Client: The target is the STAS/SEC14 domain-containing protein from Thalassotalea euphylliae.

Target sequence: MNIHGECEVNRQGNMLFGTLIGSFNEDGITLYIQQMREQVEGYNGQPFVVLVDLTRVEGGTPEAYQILDNYNRWLATQSIAAKALLYDSAVQPDILFSRSPSLDLQNTKIFTDRVEAIAWLHQQLDSAILNKQ

Starting minibinder: SALDEFEAKLMEARKKAWEMLGIVKDNPEDFGEYADQLKEDIYELLIAIAEGLIRVRSLKRAQQ

Backbone model:
Amino acid sequence: MNIHGECEVNRQGNMLFGTLIGSFNEDGITLYIQQMREQVEGYNGQPFVVLVDLTRVEGGTPEAYQILDNYNRWLATQSIAAKALLYDSAVQPDILFSRSPSLDLQNTKIFTDRVEAIAWLHQQLDSAILNKQ
Amino acid sequence: SALDEFEAKLMEARKKAWEMLGIVKDNPEDFGEYADQLKEDIYELLIAIAEGLIRVRSLKRAQQ
């Protein structure tokens, strides 16, 4: 296993936090996805939201982007109410949407402010819970 | 070291690629029929830089 890219996955209730740092190969993105899948499956159809901190991501290999797109297609079939992508600039998200277009199957929004992103995710989670009642 | 210098140059190139992407996005009329293709070219450049960063970092690990 030759892992490139650093990742961290944390959960607080129905909010998942992903952090991606550096440049990702197949093994690196697969490790992130495995941790995310475990948490997502644990929700067992209950609504949840995701914050992905991409402020320190550099990019990935073509194979890493393909694996990420397959994951995002699967994730769109789960009870994800919203996803916030945290970047330092508005230009950086373009390649991600180009190489993982399955992101468009999700309620995804770009933020440059972490507090604002978390507030939006709470609003989306609350709305999803009310609609499910 | 040469690996450190090469890595630094890849990081500089990445920053320039983001700047070029911004130029195309902000001025699509200036690039006409090539605006979409130039964005794709820049995405391929960014991917190649990420691959280079991985290789250089892999070599640095082997030296430790």
């Amino acid at each position: 296993m030759n892992i490139h890219g650093e990742c961290e996955v944390n959960r607080q209730g129905n909010m998942l936090f992903g952090t991606l740092i550096g440049s990702f190969n197949e093994d690196g993105i697969t490790l992130y996805i495995q941790q995310m899948r475990e948490q997502v499956e644990g929700y067992n159809g209950q609504p949840f939201v995701v914050l992905v901190d991409l402020t320190r991501v550099e990019g990935g290999t073509p194979e890493a982007y393909q694996i990420l797109d397959n994951y995002n297609r699967w994730l769109a079939t789960q009870s994800i109410a919203a996803k916030a992508l945290l970047y330092d600039s508005a230009v950086q998200p373009d390649i991600l949407f180009s190489r993982s277009p399955s992101l468009d199957l999700q309620n995804t929004k770009i933020f440059t402010d972490r507090v604002e992103a978390i507030a939006w995710l709470h609003q989306q989670l609350d709305s999803a819970i009310l609609n499910k009642q | 070291s040469a690996l450190d210098e090469f890595e630094a140059k890849l990081m500089e190139a990445r920053k320039k690629a983001w700047e070029m992407l911004g130029i195309v996005k902000d001025n699509p009329e200036d690039f006409g029929e090539y605006a979409d293709q130039l964005k794709e070219d820049i995405y391929e450049l960014l991917i190649a830089i990420a691959e280079g960063l991985i290789r250089v970092r892999s070599l640095k690990r082997a030296q430790q």

Consultant: All the structures and binding effects I describe are computed predictions; none is a laboratory measurement.

Client: Would one anticipate that mutating the binder's Glu44 to Lys and Arg57 to Tyr weakens predicted binding?

Consultant: Yes, far weaker binding is predicted. In the starting design, these second-helix residues form salt bridges, Glu44 with target Arg99 and Arg57 with target Glu58. The variant has no reliable modelled placement. Losing both charge pairs and putting a positive lysine near Arg99 could explain that, though the two mutations cannot be judged separately.

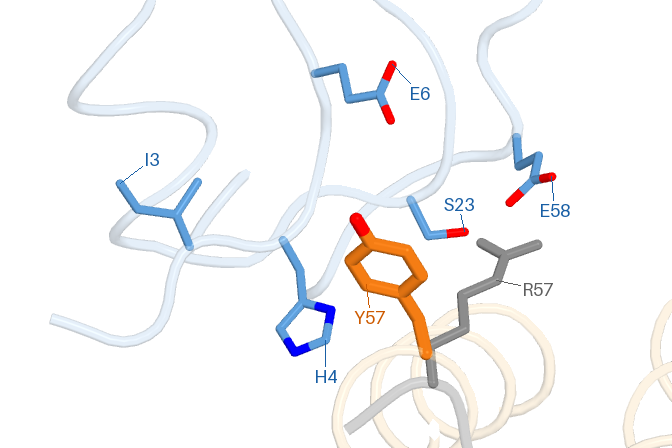
Arg57 to Tyr near target His4, Ser23 and Glu58, with the variant laid onto the earlier design's pose, the old side chain gray, the new one orange and target residues blue. Throughout, dashed lines are the polar contacts of just the one model drawn; the text counts only contacts that most of the models share.

Client: Do Glu40 to Thr and Ser58 to Arg leave the binder's predicted affinity intact?

Consultant: No, it drops sharply. Glu40 also pairs with target Arg99, while Ser58 only grazes target Asn2 and His4. Again, no dependable complex emerges. The missing charge, the bulky arginine or both may be responsible.

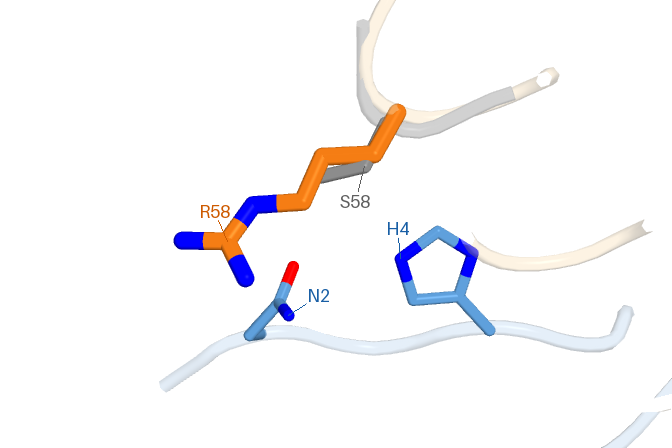
Ser58 to Arg beside target Asn2 and His4.

Client: Is modelled complex formation favoured or disfavoured by Tyr43 to Phe with Ala50 to Val?

Consultant: Favoured, so this becomes the running best. Phe43 keeps tyrosine's contacts with target Asp94, Ile95, Ser98 and Arg99. Val50 sits on target Gly59 and Gly60, as alanine does. Binder Ile47 gains target Ile95, while binder Glu51 loses target Thr61. Glycines leave backbone exposed, which valine may cover more fully, but this variant alone cannot assign the credit.

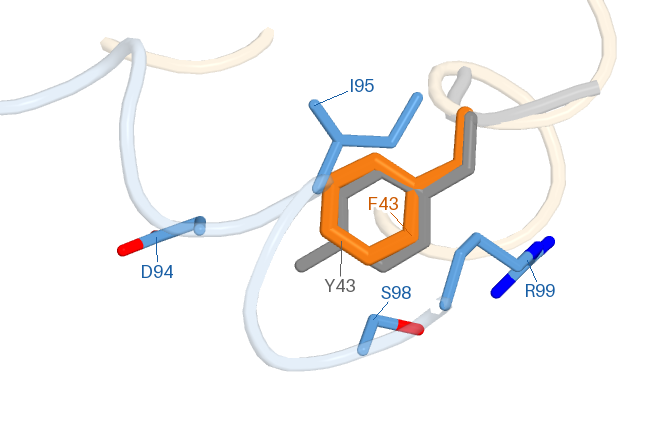
Tyr43 to Phe against target Asp94, Ile95, Ser98 and Arg99.

Client: After Val50 to Glu, is the binder expected to attach better?

Consultant: No, far less well. Valine's fit against the target's glycines gives way to no credible docking at all. Burying a longer, charged side chain against backbone, close to target Glu58, is probably costly.

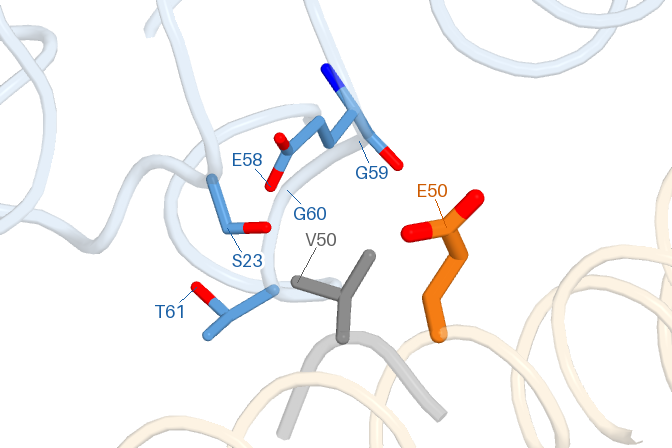
Val50 to Glu by target Glu58, Gly59 and Gly60.

Client: Would one expect the Ser58 to Gly variant to bind less well than the running best?

Consultant: No, comparable binding is expected. In the running best, Ser58 hydrogen-bonds to target His4, which glycine merely brushes. That bond appears dispensable, but serine stays.

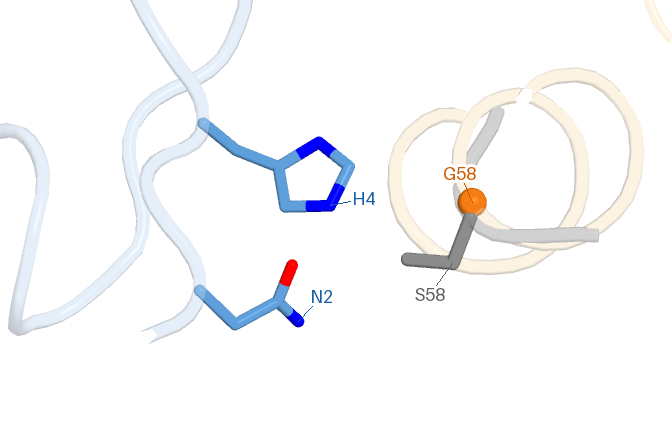
Ser58 to Gly near target Asn2 and His4.

Client: Does Trp18 to Leu preserve the computed affinity?

Consultant: It actually increases it, giving a new running best. On the binder's first helix, tryptophan lies against target Val91, Gln92 and Ile95. Leucine keeps the first two, and binder Arg14 gains a hydrogen bond to Gln92. The smaller side chain may cover the greasy Val91 while leaving room for that bond.

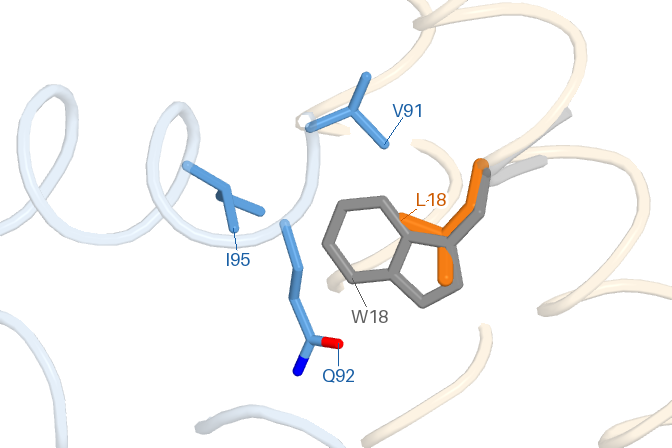
Trp18 to Leu facing target Val91, Gln92 and Ile95.

Client: Do the predictions favour or disfavour the complex with Ile54 to Gln?

Consultant: They strongly disfavour it. Ile54 nestles among the target's loop residues His4, Ser23 and Asn25. Glutamine keeps His4 and hydrogen-bonds to Ser23 and the Phe24 backbone, but loses Asn25. Packing also disappears between binder Glu51 and target Pro62, and between binder Arg61 and His4. The new bonds seem a poor exchange for isoleucine's compact, nonpolar fit.

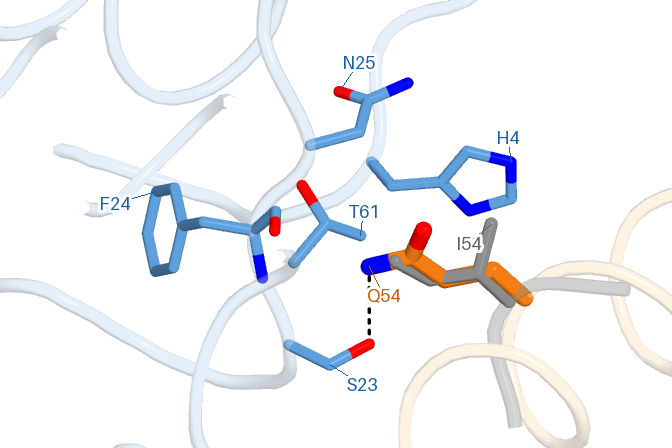
Ile54 to Gln among target His4, Ser23, Phe24 and Asn25.

Client: Could you say whether Leu53 to Met with Ser58 to Asp improves predicted attachment?

Consultant: No, it is about as before, and neither is kept. Leu53 skims target Ser23 and Glu58, whereas methionine rests on Glu58. Asp58 retains serine's bond to target His4, packs against it and adds a bond to target Asn2. Extra contacts need not pay, perhaps because these groups interact just as well with water.

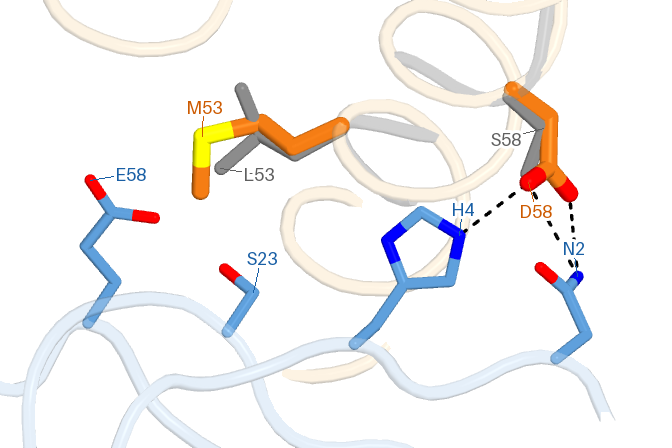
Ser58 to Asp and Leu53 to Met near target Asn2, His4, Ser23 and Glu58.

Client: Would one anticipate that Arg14 to Gln with Val50 to Thr lowers the predicted affinity?

Consultant: Yes, weaker binding is predicted. Arg14 packs against target Glu58 and hydrogen-bonds to the backbones of target Val57 and Glu58, and to target Gln92. Glutamine holds only Glu58. Thr50 keeps the glycine contacts and adds target Ser23, but swaps a methyl for a hydroxyl. Either the shorter reach or the added polarity could hurt.

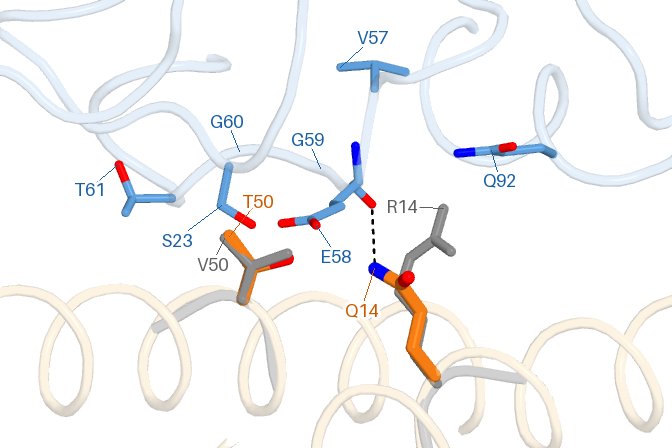
Val50 to Thr and Arg14 to Gln near target Val57, Glu58, Gly59, Gly60 and Gln92.

Client: Does Glu51 to Met leave predicted affinity intact?

Consultant: Yes, it is essentially unchanged. Both side chains lean on target Pro62. Methionine removes a negative charge near target Glu63, but that repulsion apparently matters little. Glu51 stays.

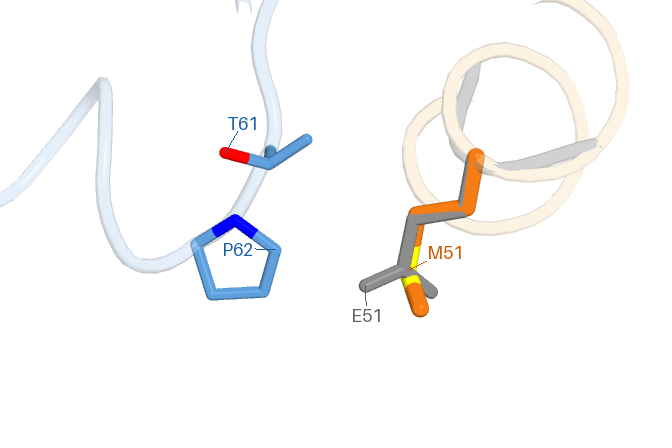
Glu51 to Met beside target Thr61 and Pro62.

Client: Is the modelled complex favoured or disfavoured by Val50 to Leu?

Consultant: Heavily disfavoured. Leucine spreads beyond the glycines to target Ser23 and Thr61. Binder Leu21 and Arg57 gain contacts, but binder Ile47 loses target Ile95 and Arg99, and binder Glu51 loses target Pro62. The larger side chain probably props the helix out of position, so being hydrophobic is not enough here.

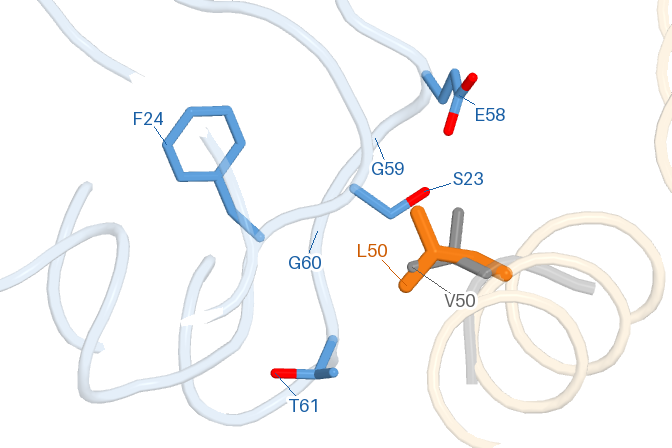
Val50 to Leu against target Ser23, Gly59, Gly60 and Thr61.

Client: After Leu21 to Glu, should we expect better attachment?

Consultant: No, poorer attachment is expected. Leu21 covers target Val91, whereas glutamate turns to hydrogen-bond with target Gln92. Binder Arg14 loses its own bond there, and binder Lys25 loses one to the target's Ala90 backbone. Binder Phe43 trades target Asp94 for Tyr65. Val91 seems to need a nonpolar partner.

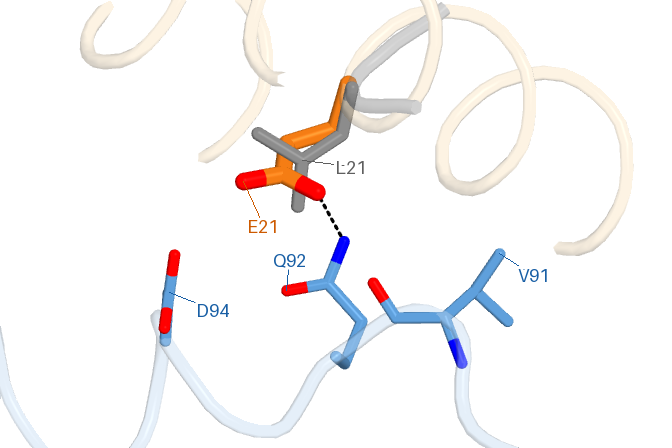
Leu21 to Glu near target Val91, Gln92 and Asp94.

Client: Would one expect the Ile54 to Met variant to bind less well than the running best?

Consultant: Yes, it is predicted to bind more weakly. Methionine keeps isoleucine's partners and adds target Thr61, yet binder Ile47, Glu51 and Arg61 lose their packing against target Arg99, Pro62 and His4, respectively. Its length may unsettle the helix, though it fares less badly than polar glutamine.

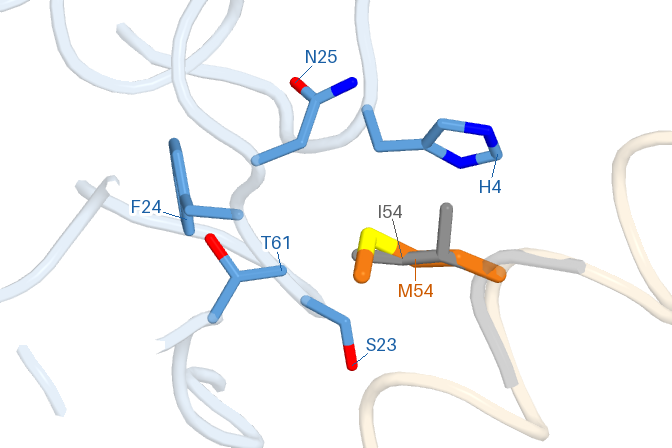
Ile54 to Met among target His4, Ser23, Asn25 and Thr61.

Client: Does computed affinity survive Gly22 to Tyr with Leu53 to His?

Consultant: No, it drops. Tyr22 presses on target Val91, which glycine hardly reaches, while His53 stays as peripheral as leucine. Binder Met11, Arg14 and Leu18 lose contacts with target Glu58, Gln92 and Val91, respectively. Tyrosine may crowd the first helix away, though histidine could contribute.

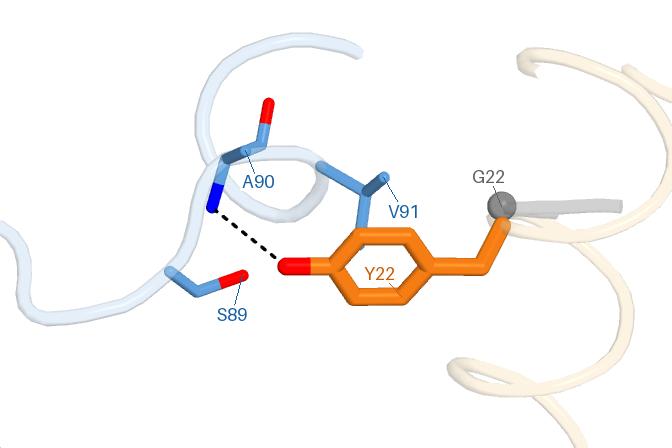
Gly22 to Tyr beside target Ala90 and Val91.

Client: Do Arg14 to Asn and Ala35 to Pro favour or disfavour the predicted complex?

Consultant: They disfavour it greatly. Of arginine's contacts, Asn14 retains only the bond to the target's Glu58 backbone. Binder Met11 and Leu18 lose packing too, and target Ile95 exchanges binder Ile47 for Leu21. Neither residue at binder position 35 steadily touches the target, but proline could distort the second helix, so the blame may be shared.

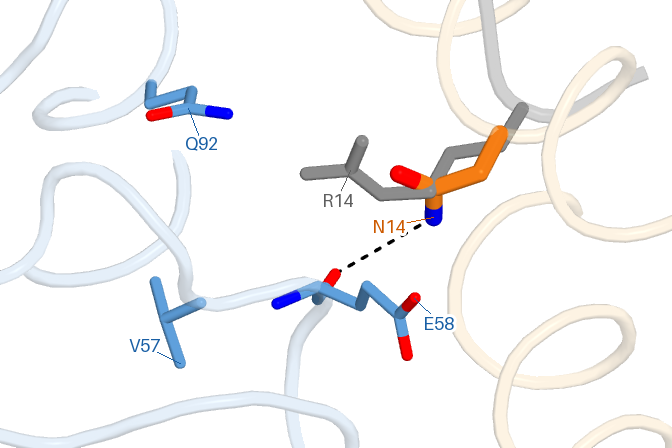
Arg14 to Asn near target Val57, Glu58 and Gln92.

Client: With Val50 to Asn and Arg57 to Lys, is the binder predicted to attach better?

Consultant: No, much less well. Lys57 preserves the salt bridge to target Glu58. Asn50 still meets the glycines and adds hydrogen bonds to target Ser23 and the Gly60 backbone, while binder Leu18 loses target Val91. I suspect the cost of burying a polar amide, although the lysine is not cleared.

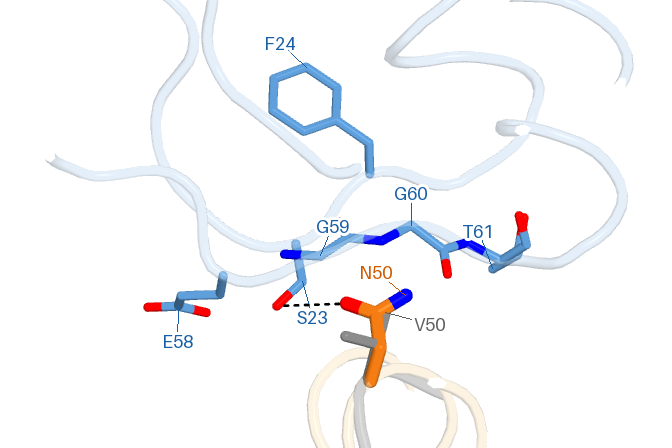
Val50 to Asn by target Ser23, Gly59 and Gly60.

Client: Would one anticipate a loss of modelled binding from Ile54 to Glu?

Consultant: Yes, a large loss is predicted. Glutamate hydrogen-bonds to target His4 and Ser23 and touches target Thr61, but gives up Asn25. Binder Val50 and Arg57 also gain contacts. The contacts alone do not explain the drop; stripping water from a charged group plausibly does.

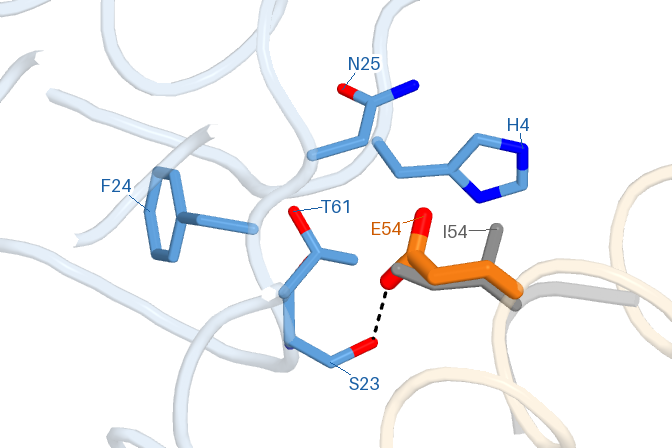
Ile54 to Glu among target His4, Ser23, Asn25 and Thr61.

Client: Does Phe43 to Tyr leave modelled affinity intact?

Consultant: Yes, it is about the same, and Phe43 stays. Both rings meet target Asp94, Ile95, Ser98 and Arg99, although binder Leu18 slips off target Val91. The hydroxyl seems unimportant, which points to Ala50 to Val as the likelier source of their earlier joint gain.

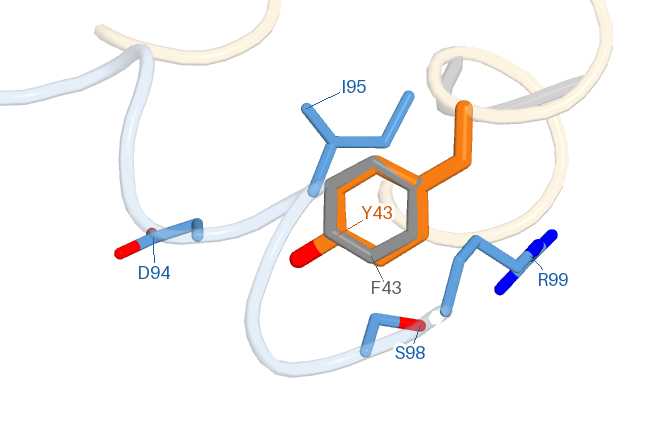
Phe43 to Tyr against target Asp94, Ile95, Ser98 and Arg99.

Client: Is predicted complex formation favoured or disfavoured by Glu40 to Ile?

Consultant: Disfavoured. The salt bridge to target Arg99 disappears, isoleucine finds no lasting partner, and binder Phe43 loses Arg99 too. The acid may help hold that arginine against the ring.

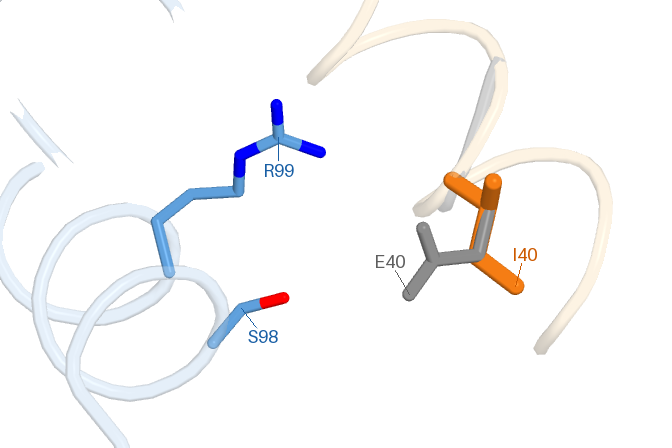
Glu40 to Ile near target Ser98 and Arg99.

Client: Which design comes out best overall?

Consultant: The one carrying Trp18 to Leu, Tyr43 to Phe and Ala50 to Val. It is predicted to bind far better than the start, with a confidently modelled interface.

Final sequence: SALDEFEAKLMEARKKALEMLGIVKDNPEDFGEYADQLKEDIFELLIAIVEGLIRVRSLKRAQQ

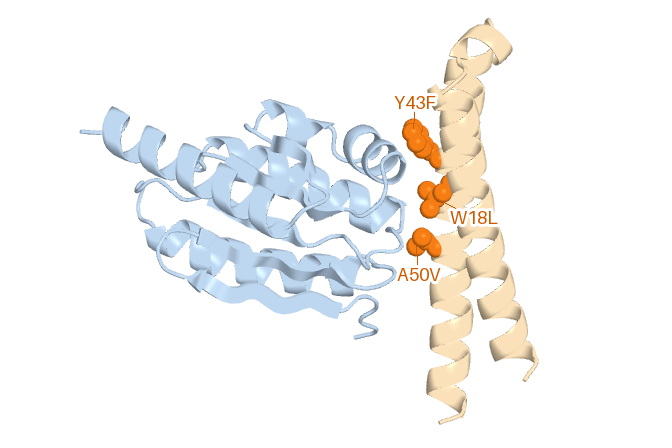
The whole final complex, with the target pale blue, the binder pale orange and side chains that differ from the start as orange spheres.

Client: What does this target want from a binder?

Consultant: The predictions favour compact, branched, nonpolar side chains against its loops: Val50 over target Gly59 and Gly60, and Ile54 among target His4, Ser23 and Asn25. They also favour Leu18 and Leu21 on target Val91, and accept either Phe or Tyr at binder position 43, which joins binder Leu46 and Ile47 around target Ile95.

Charge pairs flank this packing, with binder Glu40 and Glu44 facing target Arg99, binder Arg57 facing target Glu58, and binder Lys25 facing target Asp94. Only Glu40 among these is mutated alone. Binder Arg14's long reach to the target's backbone and Gln92 also looks worth keeping, while binder positions 51 and 58 tolerate some change.

The predictions argue against longer or polar side chains at binder positions 50 and 54, an acid at 21, removing the acid at 40 and, less certainly, bulk at 22. New hydrogen bonds here repeatedly fail to make up for a lost nonpolar fit.